The target is a class II aldolase/adducin N-terminal domain-containing protein from Alphaproteobacteria. Its site combines helix residues (E87, L90, A91, R140), loop residues (G41, F67, D68, R92, P93, D94, D152, E168) and R37 on a strand.

Target sequence: MQLSADLKARLADLVKAARILELHGHSDRIWGHVAMRDPEGRGFWIKRHGISLGEVFDASDFQLTGFDGEELAGEGRRHSEWPIHGEVLLARPDLNFTAHTHPFYGSIYSAVSGPLRYVRAASPLPPPRYEGSSELITSRERGAEIAEALGDGTEMFMRNHGVVFAGETALDMVRTGIEMEEKCQQMLVVSGSGLDWAWPGDDEEKRKRTDVKGRGRDDALWDHYQRILARAEQAGDIRLARGPVPKD

Starting 68-residue minibinder: MRDVREAMRQLTPEDRERVLKFIERYRERHGGKDVADAQILQYIYYLYRRSTGEDPRDNPFFRRLRRR

In silico complex, binder last:
């Protein structure tokens, strides 16, 4: 299938999103996946099975899937949990990028029954948790349950499993996932310390969220993540390009 | 646009309002540009399935609209 210039550019952003997430605590071997709404309305593009987030190098590492599960383009095996992405994108037409990952702290916090609070970073309070099952989300019915649990938010826990997060842009999705993992880490560390601690409360957080949502800073933040990725590629901390598929 | 209007007749008044709000918010965020009819229809199909429990593919009206 030939890709338009616009689609190629959007998929290039999804490549970067996958690799930035790999570098920021969302690595889990060959598991974890990102997806993007197809701009021509055919379905969504999703990482192929069998590679890590950091092994996504170009558009050929994504597959076009219809919202009903039809395989429209791409090579290789599919992630069995593709319904998470399809159903979230259907329920939330305002979102264009989705991810499901197993970050270390977020996966631990998915098992915590209390709400995720924060120590310092401004964020919406608190991400919902899908309580239905810790099993794989391999059907559209279960995917619809995930979408219902997400509601109007952009991040959520899957009880005893991992996280789902989303955004209108690649940056929005990536920022959400990175901040979620940081908040989970900070909360686990402070709770485990045995020290008394406090969080700012709903009113103060609401004010902080209003202050942080400035559009002008988004370009600088995306540039920052791209520079981090480029440095990691130059240093060999993440593969720069696809090599031969190992047989041994 | 005509297919969108016809598809919206299959929705509850509440769900029709959700579609209209999505269209308005999209225009606001994208400098007045309209969201593609295909994306609107996908959202309508989702809302229909959620509210009725029926697969839109089994509804004769929606079968005619899949061609767009």
């Amino acid at each position: 299938m030939q890709l338009s210039a616009d689609l190629k550019a959007r998929l290039a952003d999804l490549v970067k999103a996958a690799r930035i997430l790999e570098l920021h605590g969302h690595s889990d071997r060959i598991w974890g996946h990102v997806a993007m709404r197809d701009p021509e309305g055919r379905g969504f593009w999703i990482k192929r099975h069998g590679i890590s987030l950091g092994e996504v190098f170009d558009a050929s590492d994504f597959q076009l899937t219809g919202f009903d599960g039809e395989e429209l383009a791409g090579e290789g095996r599919r992630h069995s949990e593709w319904p998470i992405h399809g159903e979230v994108l259907l329920a939330r037409p305002d979102l264009n990028f989705t991810a499901h990952t197993h970050p270390f702290y977020g996966s631990i916090y998915s098992a915590v029954s209390g709400p995720l609070r924060y120590v310092r970073a401004a964020s919406p309070l608190p991400p919902p948790r899908y309580e239905g099952s810790s099993e794989l989300i391999t059907s559209r019915e279960r995917g619809a349950e995930i979408a219902e649990a997400l509601g109007d938010g952009t991040e959520m826990f899957m009880r005893n499993h991992g996280v789902v997060f989303a955004g209108e842009t690649a940056l929005d999705m990536v920022r959400t996932g990175i901040e979620m993992e940081e908040k989970c880490q900070q909360m686990l560390v402070v709770s485990g310390s045995g020290l008394d601690w406090a969080w700012p409360g709903d009113d103060e957080e609401k004010r902080k969220r209003t202050d942080v949502k400035g559009r002008g800073r988004d370009d600088a933040l995306w540039d920052h993540y791209q520079r981090i990725l480029a440095r990691a590629e130059q240093a060999g901390d993440i593969r720069l390009a696809r090599g031969p598929v190992p047989k041994d | 646009m005509r297919d969108v209007r016809e598809a919206m007749r299959q929705l509850t008044p509440e769900d029709r309002e959700r579609v209209l709000k999505f269209i308005e918010r999209y225009r606001e965020r994208h400098g007045g540009k309209d969201v593609a009819d295909a994306q609107i229809l996908q959202y309508i199909y989702y809302l229909y399935r959620r509210s009725t429990g029926e697969d839109p593919r089994d509804n004769p009206f929606f079968r005619r609209l899949r061609r767009r």

The binder initially docks mainly through helices 2 and 3. Its F22, Q39 and Y43 meet target P93, its Y46 lies against target L90 and A91, and its R29, R49 and R57 pair with target E168, E87 and D68, respectively.

All structures here are computed, and effects on binding are judged from those models rather than measured. Each trial swaps binder residues in the template, the best design so far.

## Trial 1: V35P

What does V35P do in the loop before helix 3? Predicted affinity rises, and this becomes the template. Neither side chain keeps contact with the target, but the binder shifts: its R25 pairs with target D152 and its Y26 meets target D94, while its Q42 leaves target G41 and F67. Proline may act indirectly by stiffening the loop.

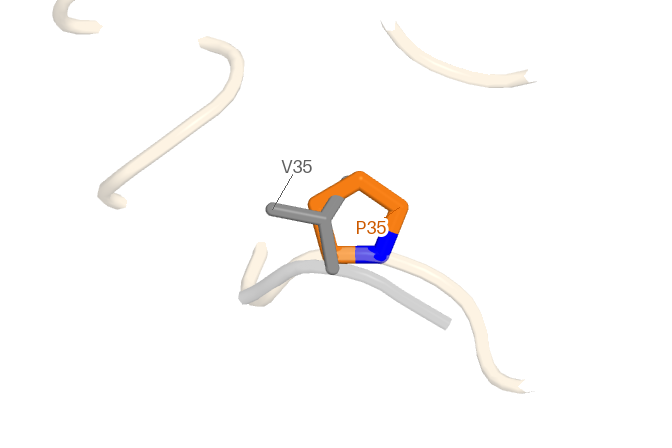
V35P, with the old binder laid onto the new pose and no target residue nearby; close-ups show old side chains gray, new ones orange and target residues blue. Each close-up shows one of several predicted models, with close polar atoms joined by dashes; the text goes by what most predictions agree on, which may be fewer bonds.

## Trial 2: Y26V+H30A

How does Y26V+H30A, in helix 2 and the following loop, fare? It is expected to be a weaker binder. Valine loses the tyrosine's packing on target D94, and alanine cannot keep the histidine's hydrogen bond to target E168. Either loss could be responsible.

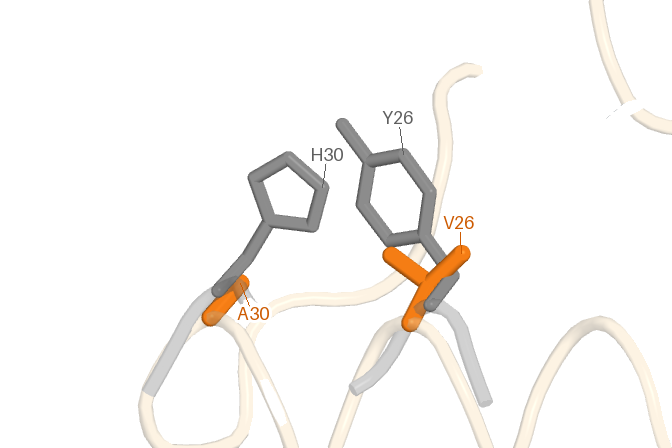
Y26V+H30A, with the old binder laid onto the new pose and no target residue close enough to draw.

## Trial 3: F22R

What follows from F22R in helix 2? Predicted binding is far weaker. The phenylalanine rests on target P93 and D94, whereas the variant has no reliable placement. This template may depend on that packing to hold its pose.

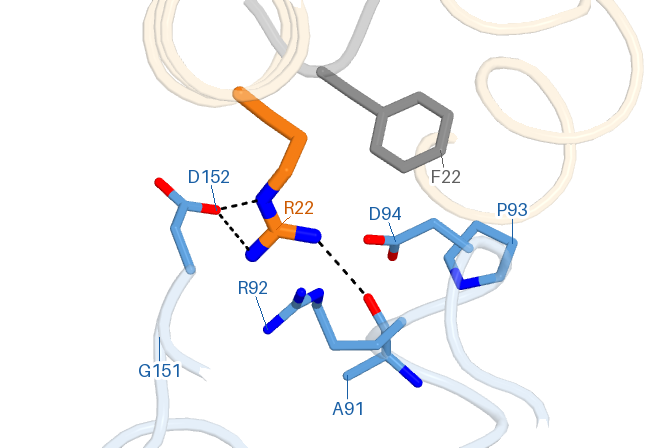
F22R beside target A91, R92, P93, D94 and D152.

## Trial 4: F22M

And F22M at the same position? Predicted affinity falls. Methionine still touches target P93 but not D94, and in the shifted pose binder Y26 also leaves D94. A flexible chain may support this arrangement less well than a flat ring.

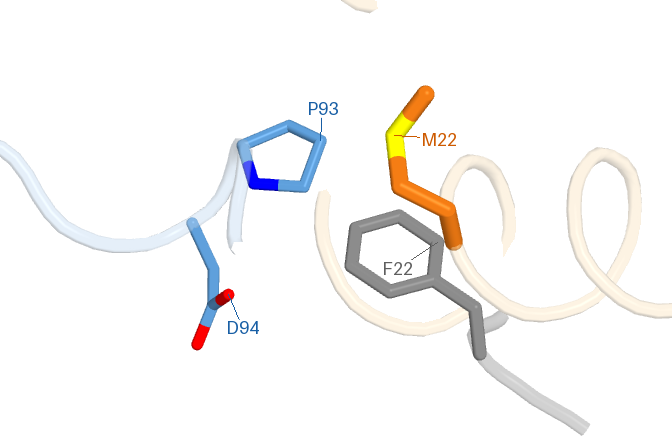
F22M with target P93 and D94.

## Trial 5: E28R+Q39G

What happens with E28R+Q39G, in helices 2 and 3? The pair is predicted to be severely damaging, and the model cannot settle on a complex. Binder E28 has no lasting target contact, while Q39 packs on target P93 and hydrogen-bonds to its backbone. Glycine removes that side chain and may loosen the helix, but its effect is not isolated.

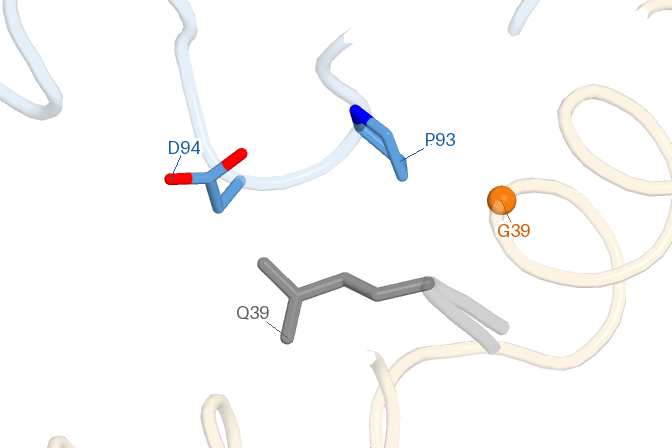
Q39G near target P93 and D94.

## Trial 6: H30L+R57K

How do the loop swaps H30L+R57K compare? Predicted affinity decreases. Lysine preserves the salt bridge to target D68, but leucine cannot hydrogen-bond to target E168, and the shifted binder loses its R25 and Y26 contacts. Both trials replacing H30 hint that it matters, though each includes a second swap.

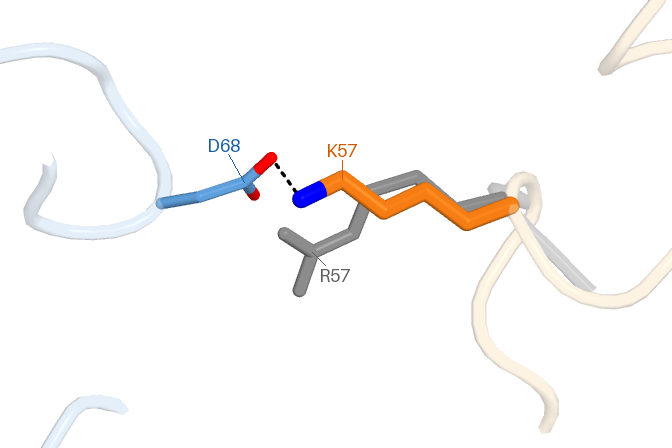
R57K with target D68, the old binder laid onto the new pose.

## Trial 7: F22H

What does F22H do in helix 2? Predicted binding is weaker. Like methionine, histidine keeps target P93 and loses D94, and binder R25 also parts from target D152. The smaller, more polar ring seems an incomplete substitute for phenylalanine.

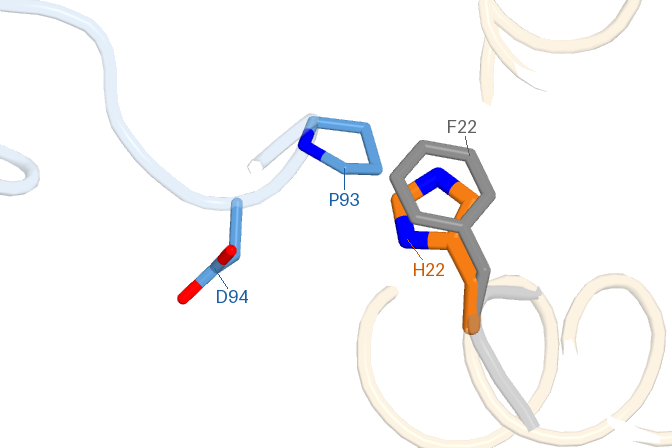
F22H with target P93 and D94, the old binder laid onto the new pose.

## Trial 8: R29S+R50F

Where does R29S+R50F, in helices 2 and 3, lead? Predicted affinity falls sharply, leaving the docking uncertain. Binder R29 forms a salt bridge with target D94, despite lying near target R92, and serine lacks the necessary reach and charge. Binder R50 has no regular partner, but a bulky ring there could also contribute.

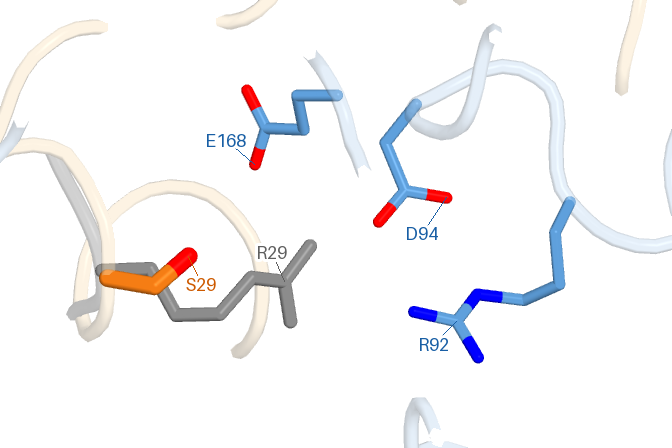
R29S near target R92, D94 and E168, the variant laid onto the earlier pose.

## Trial 9: Q39N

What comes of shortening a helix 3 side chain with Q39N? Predicted affinity increases greatly, making this the template. Asparagine keeps the packing and backbone hydrogen bond at target P93 and adds packing on target R37. Binder Q42 now bonds to the target G41 backbone and lies against F67 and L90, although binder R25 loses target D152. The shorter amide plausibly lets helix 3 seat more snugly.

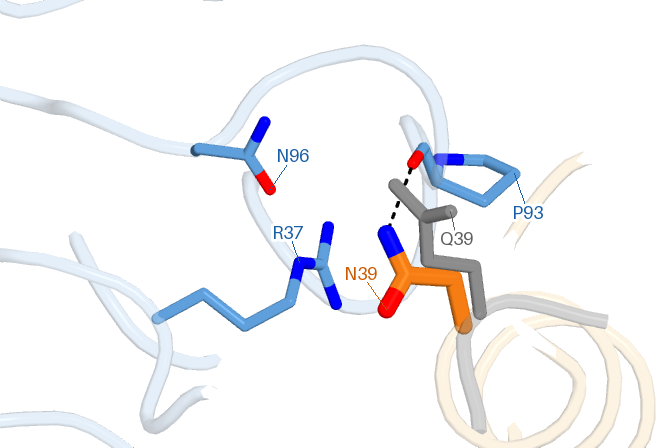
Q39N with target R37, P93 and N96, the old binder laid onto the new pose.

## Trial 10: A38I

How does A38I in helix 3 fare? It is predicted to be tolerated, and the template stays. Alanine only grazes target G41, while isoleucine packs against it. Losses elsewhere, including binder Y45's hydrogen bond to target D68, may offset this.

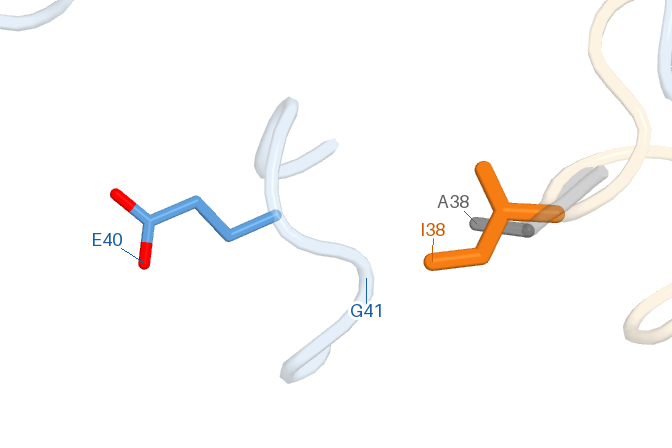
A38I beside target E40 and G41.

## Trial 11: Q42E

What about Q42E, also in helix 3? This is expected to be a much weaker binder. Glutamine hydrogen-bonds to target R37 and the G41 backbone and packs on F67 and L90; glutamate retains only F67. Despite its similar shape, it cannot donate a hydrogen bond, and its charge probably suits these hydrophobic neighbours poorly.

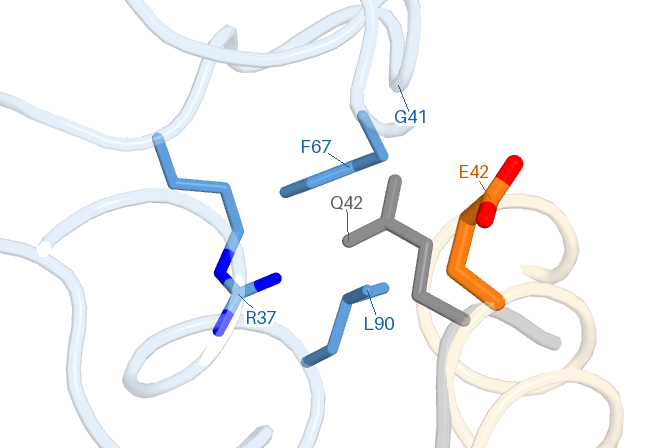
Q42E among target R37, G41, F67 and L90.

## Trial 12: F22R+R50L

What does F22R+R50L do across helices 2 and 3? The pair is predicted to be advantageous, and both swaps enter the template. Arginine gives up target D94 but keeps P93, adding a hydrogen bond to the A91 backbone and a salt bridge to D152, despite nearby R92. Leucine just brushes target A144, where R50 had no steady contact.

The contrast with trial 3 suggests that context matters. Q39N, R50L or both may let the arginine settle, and neither swap in this pair can be credited alone.

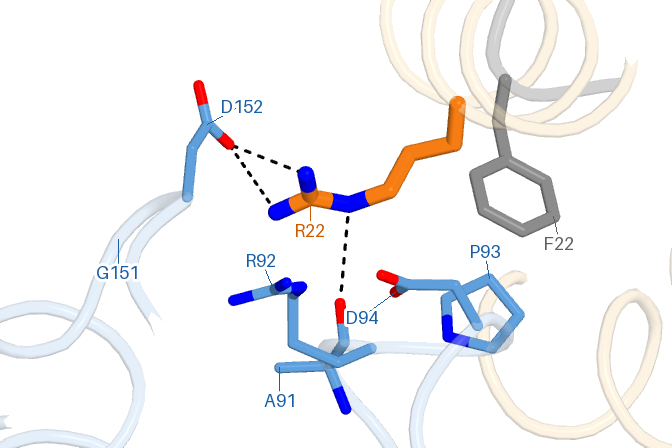
F22R with target A91, R92, P93, D94 and D152.

## Trial 13: R49Y

What is the effect of R49Y in helix 3? Predicted affinity decreases steeply, and no dependable pose emerges. The arginine pairs with target E87 and packs against target R140 despite their like charges. Tyrosine cannot form that salt bridge, which probably anchors this part of the helix.

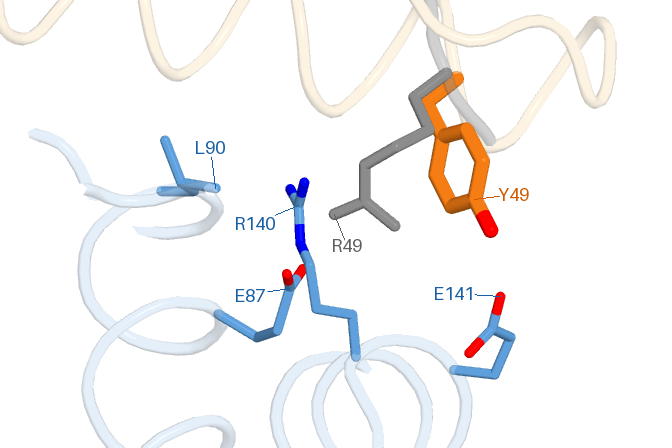
R49Y near target E87, L90, R140 and E141.

## Trial 14: A36D

What does A36D do in the loop before helix 3? Predicted binding is about the same, so the template is kept. Neither residue engages the target, which probably explains why a charge is accepted. Binder I40 gains packing on target P93 without evident benefit.

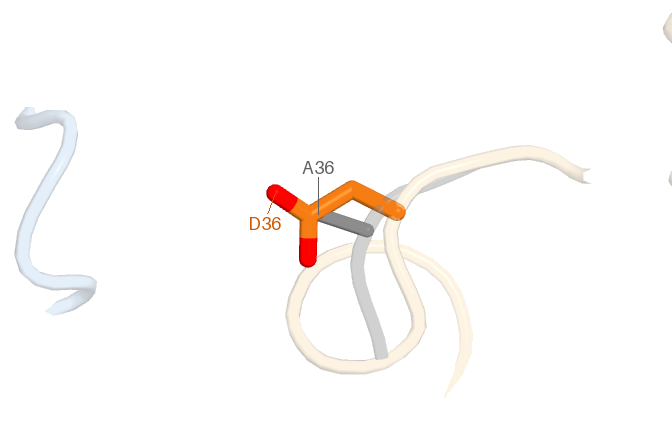
A36D, with no target residue close enough to draw.

## Trial 15: A36D+A38I

And the combination A36D+A38I? Predicted affinity is essentially unchanged, and neither swap is carried forward. Aspartate stays clear of the target, and isoleucine only skims target P39, E40 and G41. Binder I40 again meets target P93, while binder R22 loses its bond to target A91.

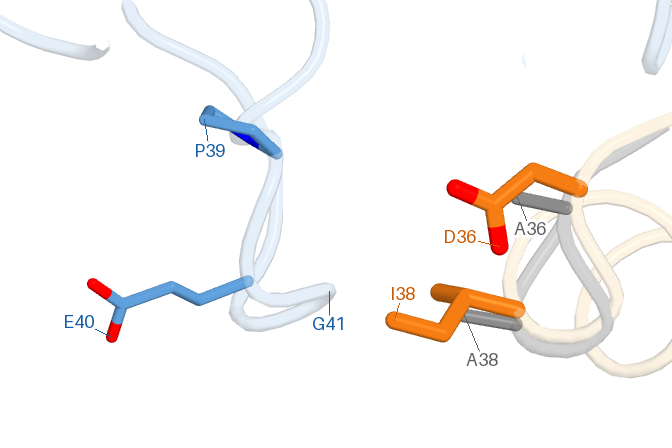
A36D+A38I with target P39, E40 and G41.

## Trial 16: R57E

What follows from reversing a loop charge with R57E? The swap is predicted to be tolerated, with no gain over the template. Glutamate loses both the packing and the salt bridge with target D68, so that pairing appears dispensable.

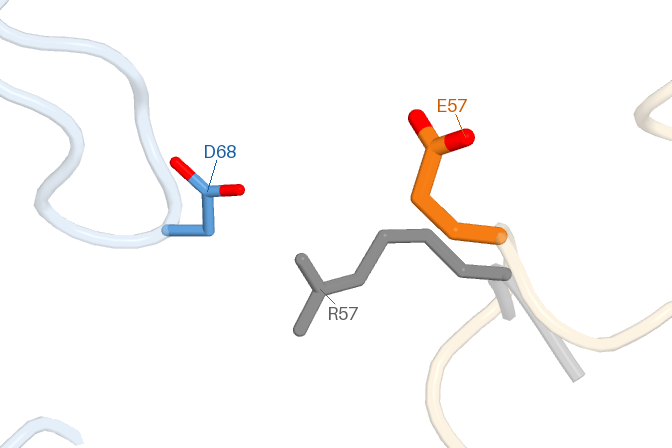
R57E near target D68.

## Trial 17: R25K+Y45F

How does R25K+Y45F, in helices 2 and 3, compare? Predicted affinity holds level, and the template remains. Lysine supplies the same charge as arginine and keeps the salt bridge to target D152. Neither ring at binder position 45 has a persistent target contact here.

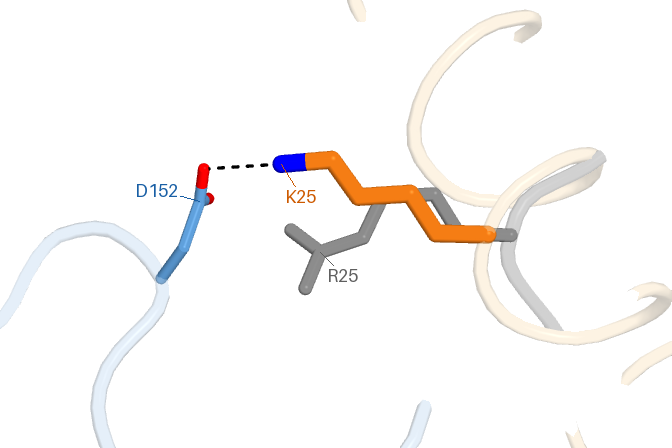
R25K with target D152.

## Trial 18: Y26E+Y46H

What does Y26E+Y46H do in the same two helices? Predicted binding is much weaker, with no trustworthy placement. Binder Y26 packs on target D94, which would likely repel glutamate. Binder Y46 covers target L90 and A91, where histidine offers less hydrophobic surface. Either swap could explain the result.

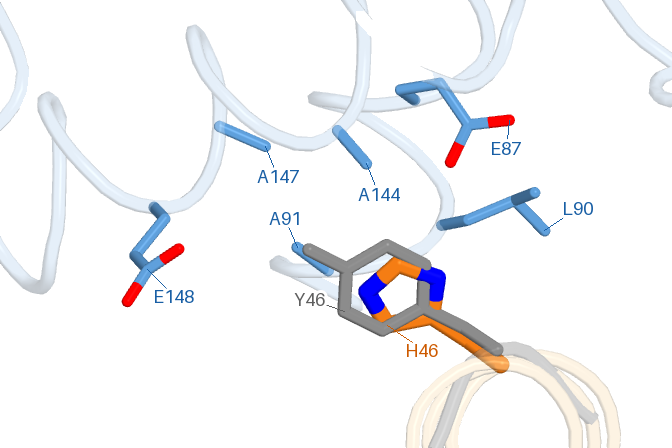
Y46H near target E87, L90, A91, A144, A147 and E148.

## What the target wants

The best design comes from trial 12 and carries F22R+V35P+Q39N+R50L. Its interface is confidently modelled, and its predicted binding is far stronger than at the start.

Final sequence: MRDVREAMRQLTPEDRERVLKRIERYRERHGGKDPADANILQYIYYLYRLSTGEDPRDNPFFRRLRRR

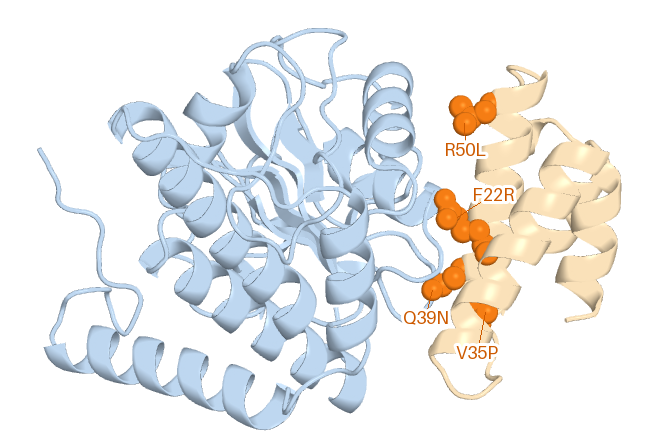
The final complex, target pale blue and binder pale orange, with side chains changed from the start as orange spheres.

Along binder helix 3, the predictions favor a short amide at 39 against target R37 and P93, a neutral amide at 42 reaching the target G41 backbone, and arginine at 49 for target E87. Binder Y43 and Y46 cover the target's L90, A91 and P93 patch, though neither is tested alone. Proline is favored at 35 in the preceding loop.

Around helix 2, the models favor positive side chains at 25 and 29 facing target D152, D94 and E168, with Y26 and H30 retained, although this evidence comes from paired swaps. Position 22 depends on context: phenylalanine outperforms the alternatives before Q39N, while arginine is favored alongside N39 and L50.

The predictions argue against an acid at 42, tyrosine at 49, and the pairs that remove Y26, R29, H30, Y46 or the amide at 39. Binder positions 36, 38, 45 and 57 accept the tested swaps with little predicted effect.